Side-chain swaps in a nanobody against Tetratricopeptide TPR_4

The target is Tetratricopeptide TPR_4 from Brevundimonas subvibrioides: MPEGRWAKILDLASDRAVRRPEIYHATRSGRHPGKLERVKIWRAIGNLTRAGLLTHTRQGFLATDDGRRALREAHRGQNG

The starting nanobody, numbered sequentially along its chain, is: EVQLVESGGGLVQAGGSLRLSCVASGIISSSDPLAWYRQPPGNERDWVATIVNGFTNYADSVKGRFTVSRDNAKNTLYLQMNSLEPEDTATYYCWDFDRDIWGQGTLVTVSS

Backbone model:
Amino acid sequence: MPEGRWAKILDLASDRAVRRPEIYHATRSGRHPGKLERVKIWRAIGNLTRAGLLTHTRQGFLATDDGRRALREAHRGQNG
Amino acid sequence: EVQLVESGGGLVQAGGSLRLSCVASGIISSSDPLAWYRQPPGNERDWVATIVNGFTNYADSVKGRFTVSRDNAKNTLYLQMNSLEPEDTATYYCWDFDRDIWGQGTLVTVSS
């Protein structure tokens, strides 16, 4: 699994739509992250969405086909 | 701390080509997603292209004309821009998804 907030978000959102609180709790660093960590996670969601890797549905955020491909390619890069 | 510095902008005639560079001051992995954005005068930043290892993706407005690539040995992201149009006029920024950091931008002006 590639490291980084972007990859964790896409992996979480690959099989089903997920909402912001679930993304925050699954991807935050540390036991007691500060307010800045939440801002960084929200910005990552927005940037992934603008890049076409994540989409916002009525049920939450879901990885697009492009998002899932990007995640797979990043994993291959870590292996070789 | 990683810093990003864009370069290669300038004035170019419509139909011309230009290559932008973005140099990272720290170590970045090929698995770290990097992107190009642009901000036309008086408008919001628009996504242009993304690269993650071998995966690339482009905004519809630039697909077929722009190519993103990276040289990991040089910690450098490139944007090759061909068949430039006046609508491509913007300040171009590189962006690191995971670190949420931006460069200061390089201005591209495409004249008729």

All structures and effects of sequence changes described here are computed, not measured.

Tell me whether swapping S30D and P33R into the binder's CDR1 gains or loses affinity for the target.

Prediction: It loses affinity. In the starting design, binder P33 rests against target W6, while binder S30 only grazes target G77. The variant cannot be placed reliably, so its contacts are unknown. A long, charged arginine may suit the tryptophan poorly, but either swap could be responsible.

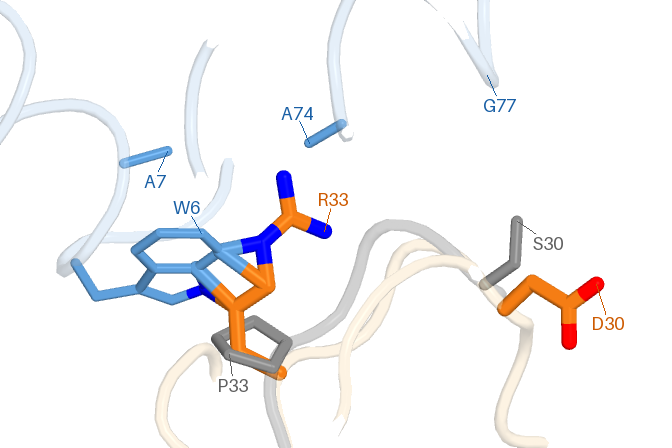
P33R and S30D near target W6, A7, A74 and G77, with old side chains gray, new ones orange and target residues blue. In every panel, a dashed line is a polar contact in that particular model; a bond that most other predictions lack is treated as absent in the text.

Does pairing V52N with F55A in CDR2 improve binding, or is it a liability?

Prediction: It's a liability. Binder V52 contacts target W6 and A74, and binder F55 lies across target L53, D66, R69, A70 and E73. Making one polar and stripping the other's ring plausibly removes useful nonpolar surface, and no dependable pose emerges.

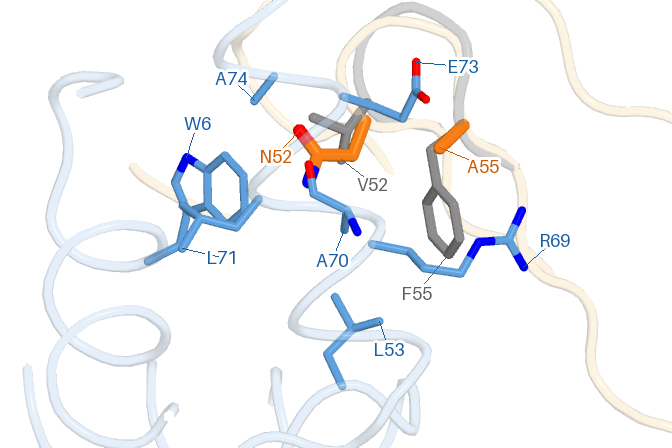
F55A and V52N overlaid on the earlier design's pose, near target W6, L53, R69, A70, E73 and A74.

Is binding gained or reduced with D98L in CDR3?

Prediction: Reduced. Binder D98 sits against target G4 and W6 and hydrogen-bonds to the backbone of target R5. Leucine's side chain cannot hydrogen-bond, which may be why the modelled complex becomes uncertain.

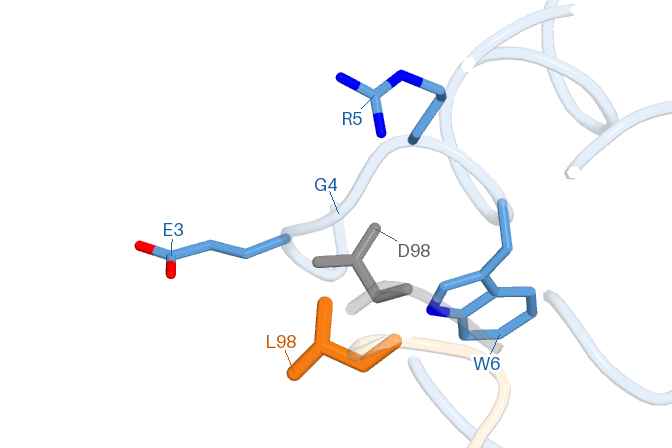
D98L beside target E3, G4, R5 and W6.

Claim: a variant with F97G and D100N in CDR3 binds better than the best design so far. Agree or disagree?

Prediction: Disagree; it binds worse. Binder F97 leans on target L48, and binder D100 forms a salt bridge with target R43. The swaps remove a ring and a negative charge together, leaving no clear pose and no way to divide the blame.

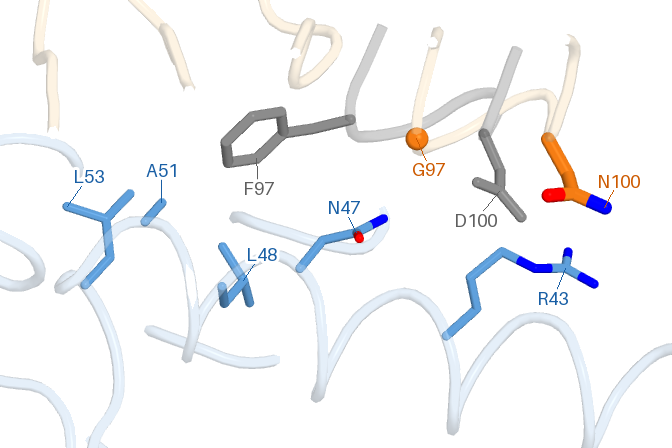
D100N and F97G near target R43, N47, L48, A51 and L53.

What would you expect from T50A and N53D in CDR2?

Prediction: Expect weaker binding, likely. Binder T50 only brushes target A51, but binder N53 touches target E73 and G77 and hydrogen-bonds to that glutamate's backbone. Aspartate lacks asparagine's donor group and brings a like charge near the glutamate. That is a possible explanation, though the variant's placement is unresolved.

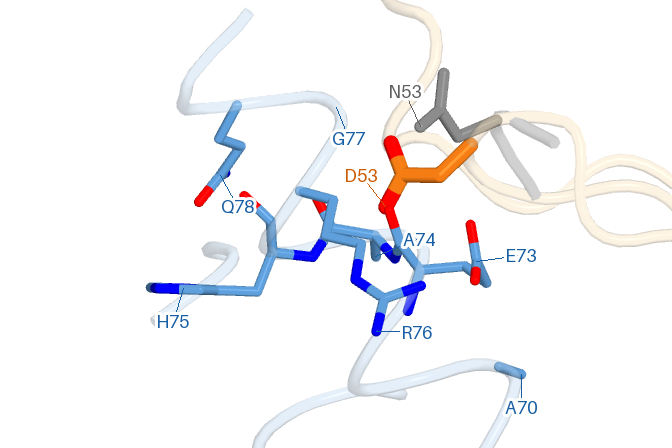
N53D overlaid on the earlier design's pose, near target E73, A74 and G77.

Tell me whether N53D gains or loses affinity when paired with S30R in CDR1.

Prediction: It loses affinity, and again the pose is uncertain. Binder S30 has only its faint contact with target G77 to give up. Two weaker designs now share N53D, which casts suspicion on an acid beside target E73, although neither tests it alone.

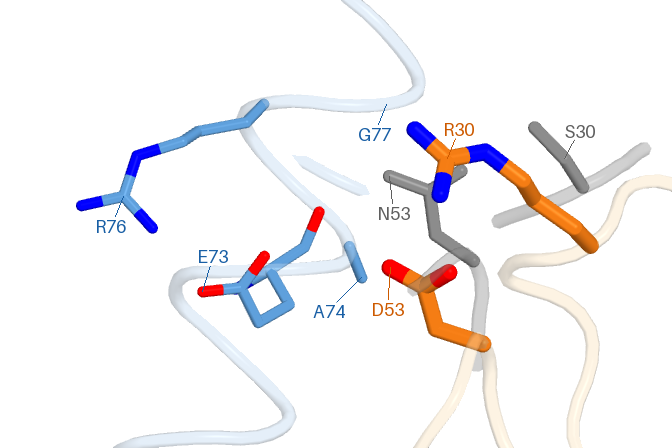
N53D and S30R near target E73, A74, R76 and G77.

Does D98S in CDR3 improve binding, or is it a liability?

Prediction: It improves binding. Where binder D98 bonded to the backbone of target R5, serine hydrogen-bonds to target W6 and the backbone of target E3. A small, neutral hydroxyl seems to suit this polar spot better than an acid or a leucine.

The effects spread: binder framework residue Y37 gains a hydrogen bond to the backbone of target N47, while binder V52 leaves target W6 and binder F55 leaves target L53. D98S is carried forward in the best design so far.

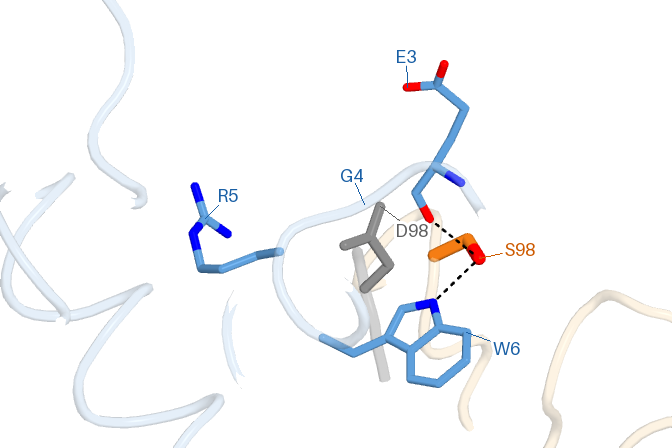
D98S beside target E3, G4, R5 and W6.

Is binding gained or reduced with V52D in CDR2 and F97H in CDR3?

Prediction: Greatly reduced. Binder V52 now nestles against target A70, E73 and A74, and binder F97 against target W6, L48 and L53. Both swaps put polar groups on largely nonpolar surfaces, and the aspartate would also neighbor target E73. Either could explain why no reliable arrangement is found.

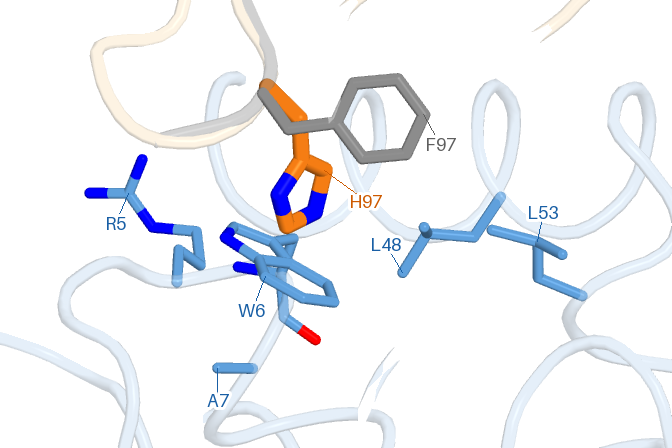
F97H overlaid on the earlier design's pose, near target W6, L48 and L53.

Claim: F55L in CDR2 makes a better binder than the best design so far. Agree or disagree?

Prediction: Disagree; it binds far worse. Binder F55 covers target D66, R69, A70 and E73 along a helix, and with leucine the model finds no convincing fit. Being hydrophobic is apparently not enough here; the flat aromatic ring may be what matters.

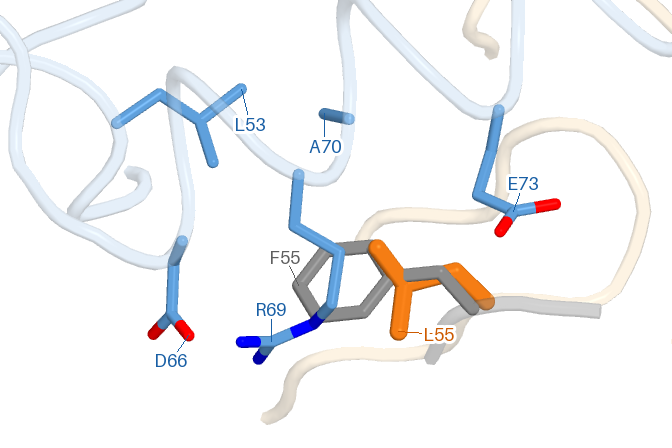
F55L near target L53, D66, R69, A70 and E73.

What would you expect from P33F in CDR1 together with S98D in CDR3?

Prediction: Expect much weaker binding. S98D undoes the earlier gain, removing the serine that bonds to target E3 and W6. Phenylalanine may also crowd that tryptophan, which binder P33 touches, but without a trustworthy pose its share of the loss is unknown.

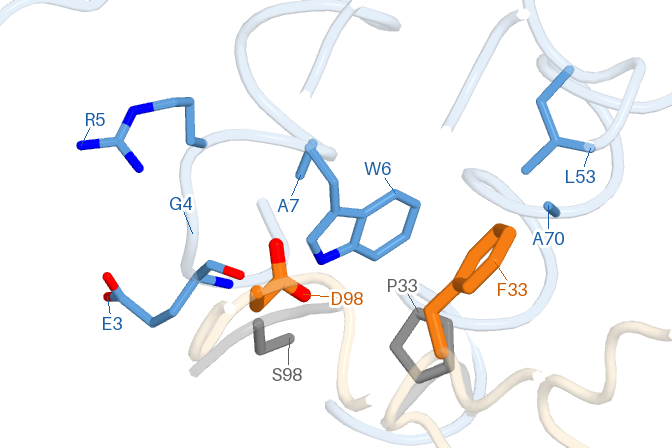
S98D and P33F overlaid on the earlier design's pose, near target E3, R5, W6 and L53.

Tell me whether F55A on its own gains or loses affinity.

Prediction: It loses affinity, and the placement is doubtful. Alanine is too small to replace binder F55 across target D66, R69, A70 and E73, which again points to the ring. The contacts do not explain why leucine fares even worse.

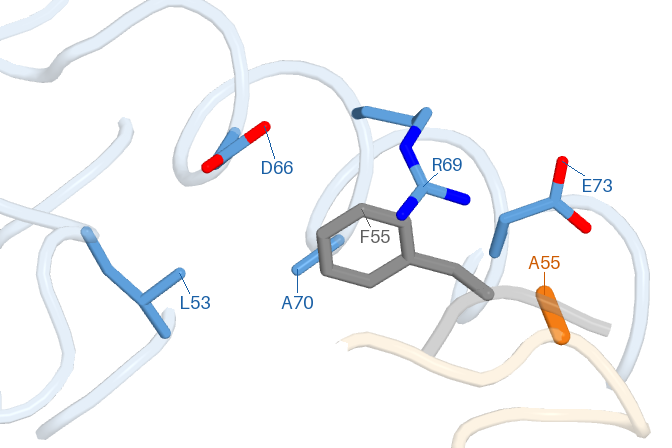
F55A near target L53, D66, R69, A70 and E73.

Does combining D32P in CDR1 with D100E in CDR3 improve binding, or is it a liability?

Prediction: It improves binding greatly. Binder D100 by now pairs with target R5; the longer glutamate keeps that salt bridge and also lies against the arginine. Binder position 32 has no consistent target contact before or after, though proline may stiffen the loop.

Elsewhere, binder W95 gains contact with target R43, and binder F97 and W102 with target N47. This design cannot separate the two swaps, and both join the best design so far.

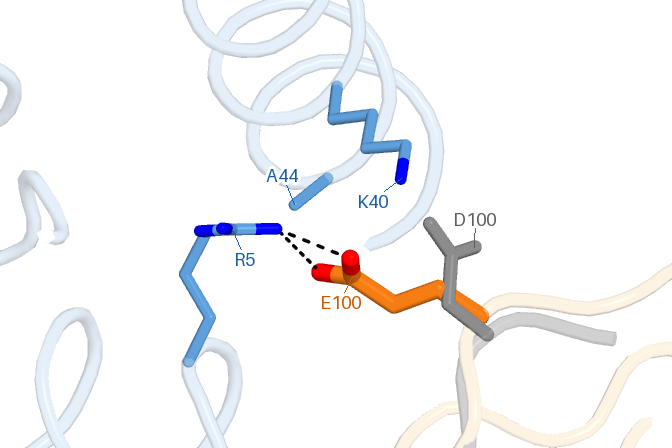
D100E near target R5, K40 and A44.

Is binding gained or reduced with F55Y in CDR2 and F97Y in CDR3?

Prediction: Reduced. Binder Y55 keeps the phenylalanine's contacts with target R69 and E73 and adds A70. Binder Y97 stays on target W6 and L48 but loses N47, and binder W95 comes away from target R43 and N47. The added hydroxyl at 97 may disturb CDR3 packing, though neither tyrosine is tested alone.

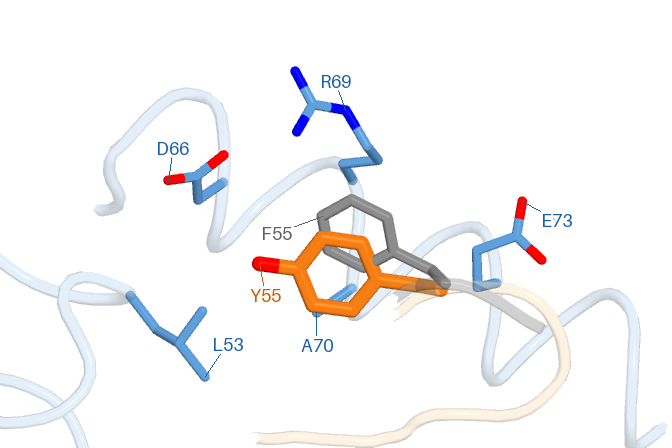
F55Y near target L53, D66, R69, A70 and E73.

Claim: the variant with F55L and F97L binds better than the best design so far. Agree or disagree?

Prediction: Disagree; it binds far worse, with no settled pose. The swaps remove the rings facing target R69 and E73 on one side and target W6, N47 and L48 on the other. F55L was already very costly alone, so this says little about leucine at binder position 97.

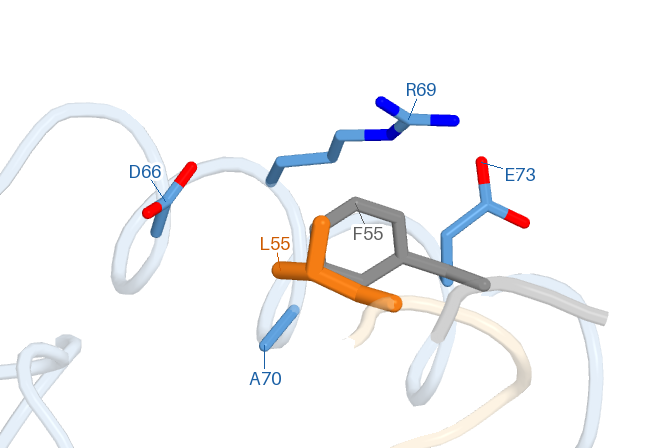
F55L near target D66, R69, A70 and E73.

What would you expect from P33M in CDR1 with G54S in CDR2?

Prediction: Expect stronger binding, probably. Binder M33 keeps proline's contact with target W6 and reaches target L53 too. A flexible, uncharged chain may fit here more easily than arginine or rigid phenylalanine, although each came with another swap.

Binder position 54 makes no lasting contact as glycine or serine, but an indirect effect remains possible. Binder P32 now meets target A74, while binder N53 stops packing against target E73 and keeps its backbone hydrogen bond. Both swaps enter the best design so far.

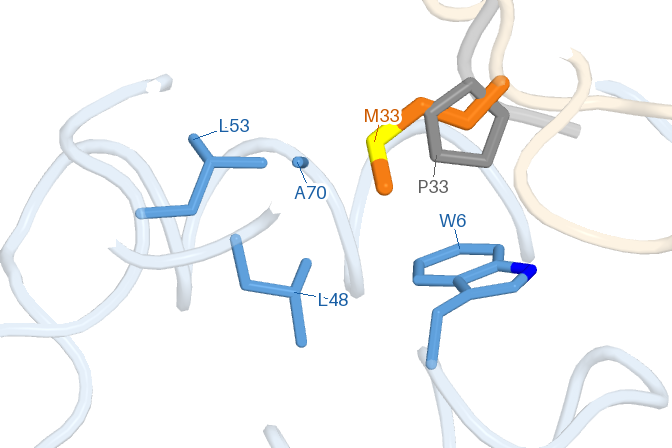
P33M near target W6, L48, L53 and A70.

Tell me whether E100D in CDR3 gains or loses affinity.

Prediction: It loses affinity. Aspartate keeps the salt bridge with target R5 but gives up the packing that binder E100 makes against it. With the charge unchanged, glutamate's extra methylene appears to matter, which suggests D100E contributed to the earlier paired gain.

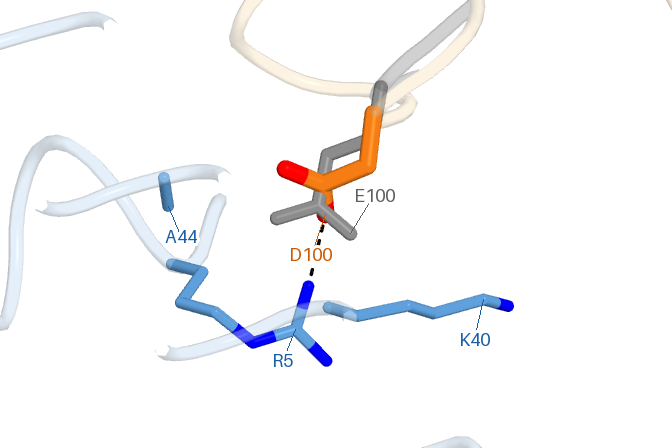
E100D near target R5, K40 and A44.

Does V52F in CDR2 with F97A in CDR3 improve binding, or is it a liability?

Prediction: It's a major liability. Phenylalanine may be too bulky for binder V52's place against target A70, E73 and A74, while alanine removes the ring that meets target W6, N47 and L48. The variant has no credible pose to tell these effects apart.

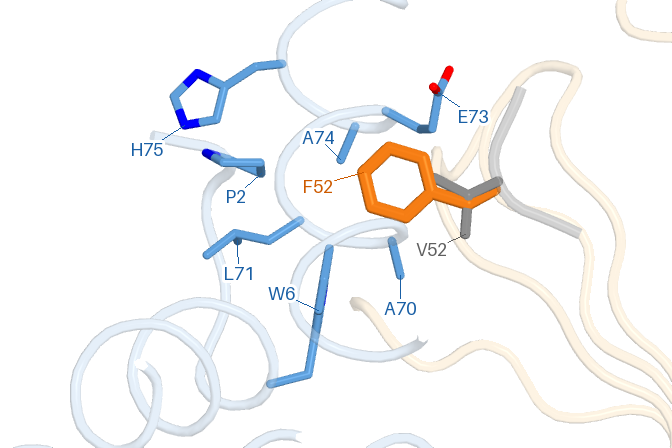
V52F overlaid on the earlier design's pose, near target W6, A70, E73 and A74.

Is binding gained or reduced with N53R in CDR2?

Prediction: Neither; it's about unchanged. Binder R53 trades asparagine's hydrogen bond to the backbone of target E73 for one to the backbone of target A74, and touches target G77. Binder P32 also gains contact with target E3, and binder S98 bonds to its backbone, without net benefit. Asparagine and arginine can both donate hydrogen bonds, unlike aspartate, which may explain the tolerance. The swap is not kept.

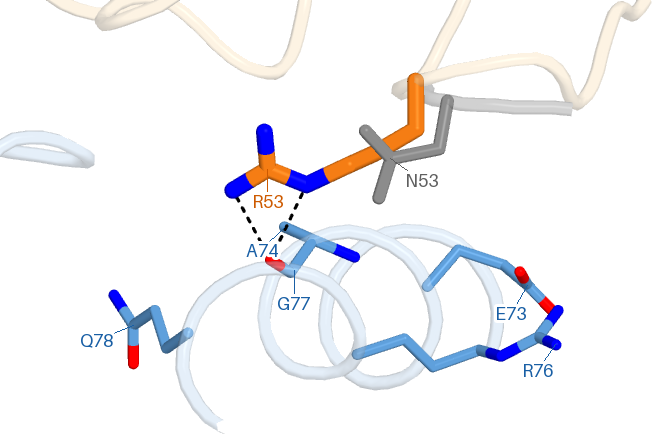
N53R near target E73, A74, R76 and G77.

The best design overall carries D32P, P33M, G54S, D98S and D100E. It is predicted to bind far better than the start, through a confidently modelled interface.

Its sequence is: EVQLVESGGGLVQAGGSLRLSCVASGIISSSPMLAWYRQPPGNERDWVATIVNSFTNYADSVKGRFTVSRDNAKNTLYLQMNSLEPEDTATYYCWDFSREIWGQGTLVTVSS

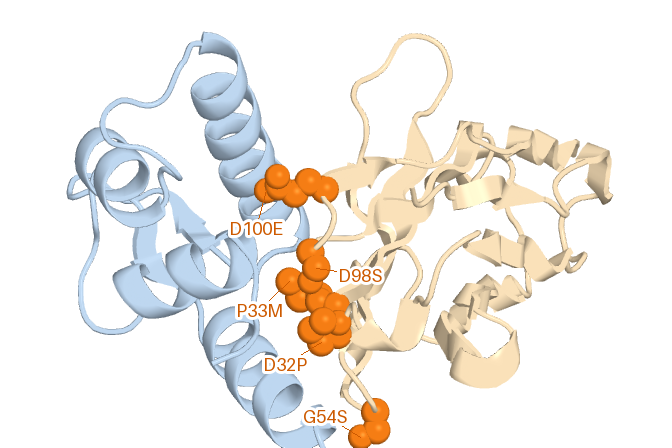
The whole final complex, with the target pale blue, the binder pale orange and side chains that differ from the start as orange spheres.

For this target, the predictions most clearly favor three binder residues: phenylalanine at 55 against target R69, A70 and E73; a small, neutral serine at 98 to hydrogen-bond with target W6; and glutamate at 100 to both pair with and lie against target R5. On evidence from paired swaps, they also favor phenylalanine at binder 97 and methionine at 33 on the nonpolar patch around target W6, L48 and L53, and a compact valine at 52 against target A70 and A74. Binder position 53 seems to need a hydrogen-bond donor, and P32 and S54 are retained without individual tests.

The modelled interface also includes binder Y37, W95 and W102 around target N47, binder R45 and W47 at target R50, and binder N57 at target D66, none of which is varied. The predictions argue against leucine or alanine at binder 55, leucine or aspartate at 98, and shortening the acid at 100. Less certainly, they disfavor replacing binder F97 or V52, putting arginine or phenylalanine at 33, and placing an acid beside target E73.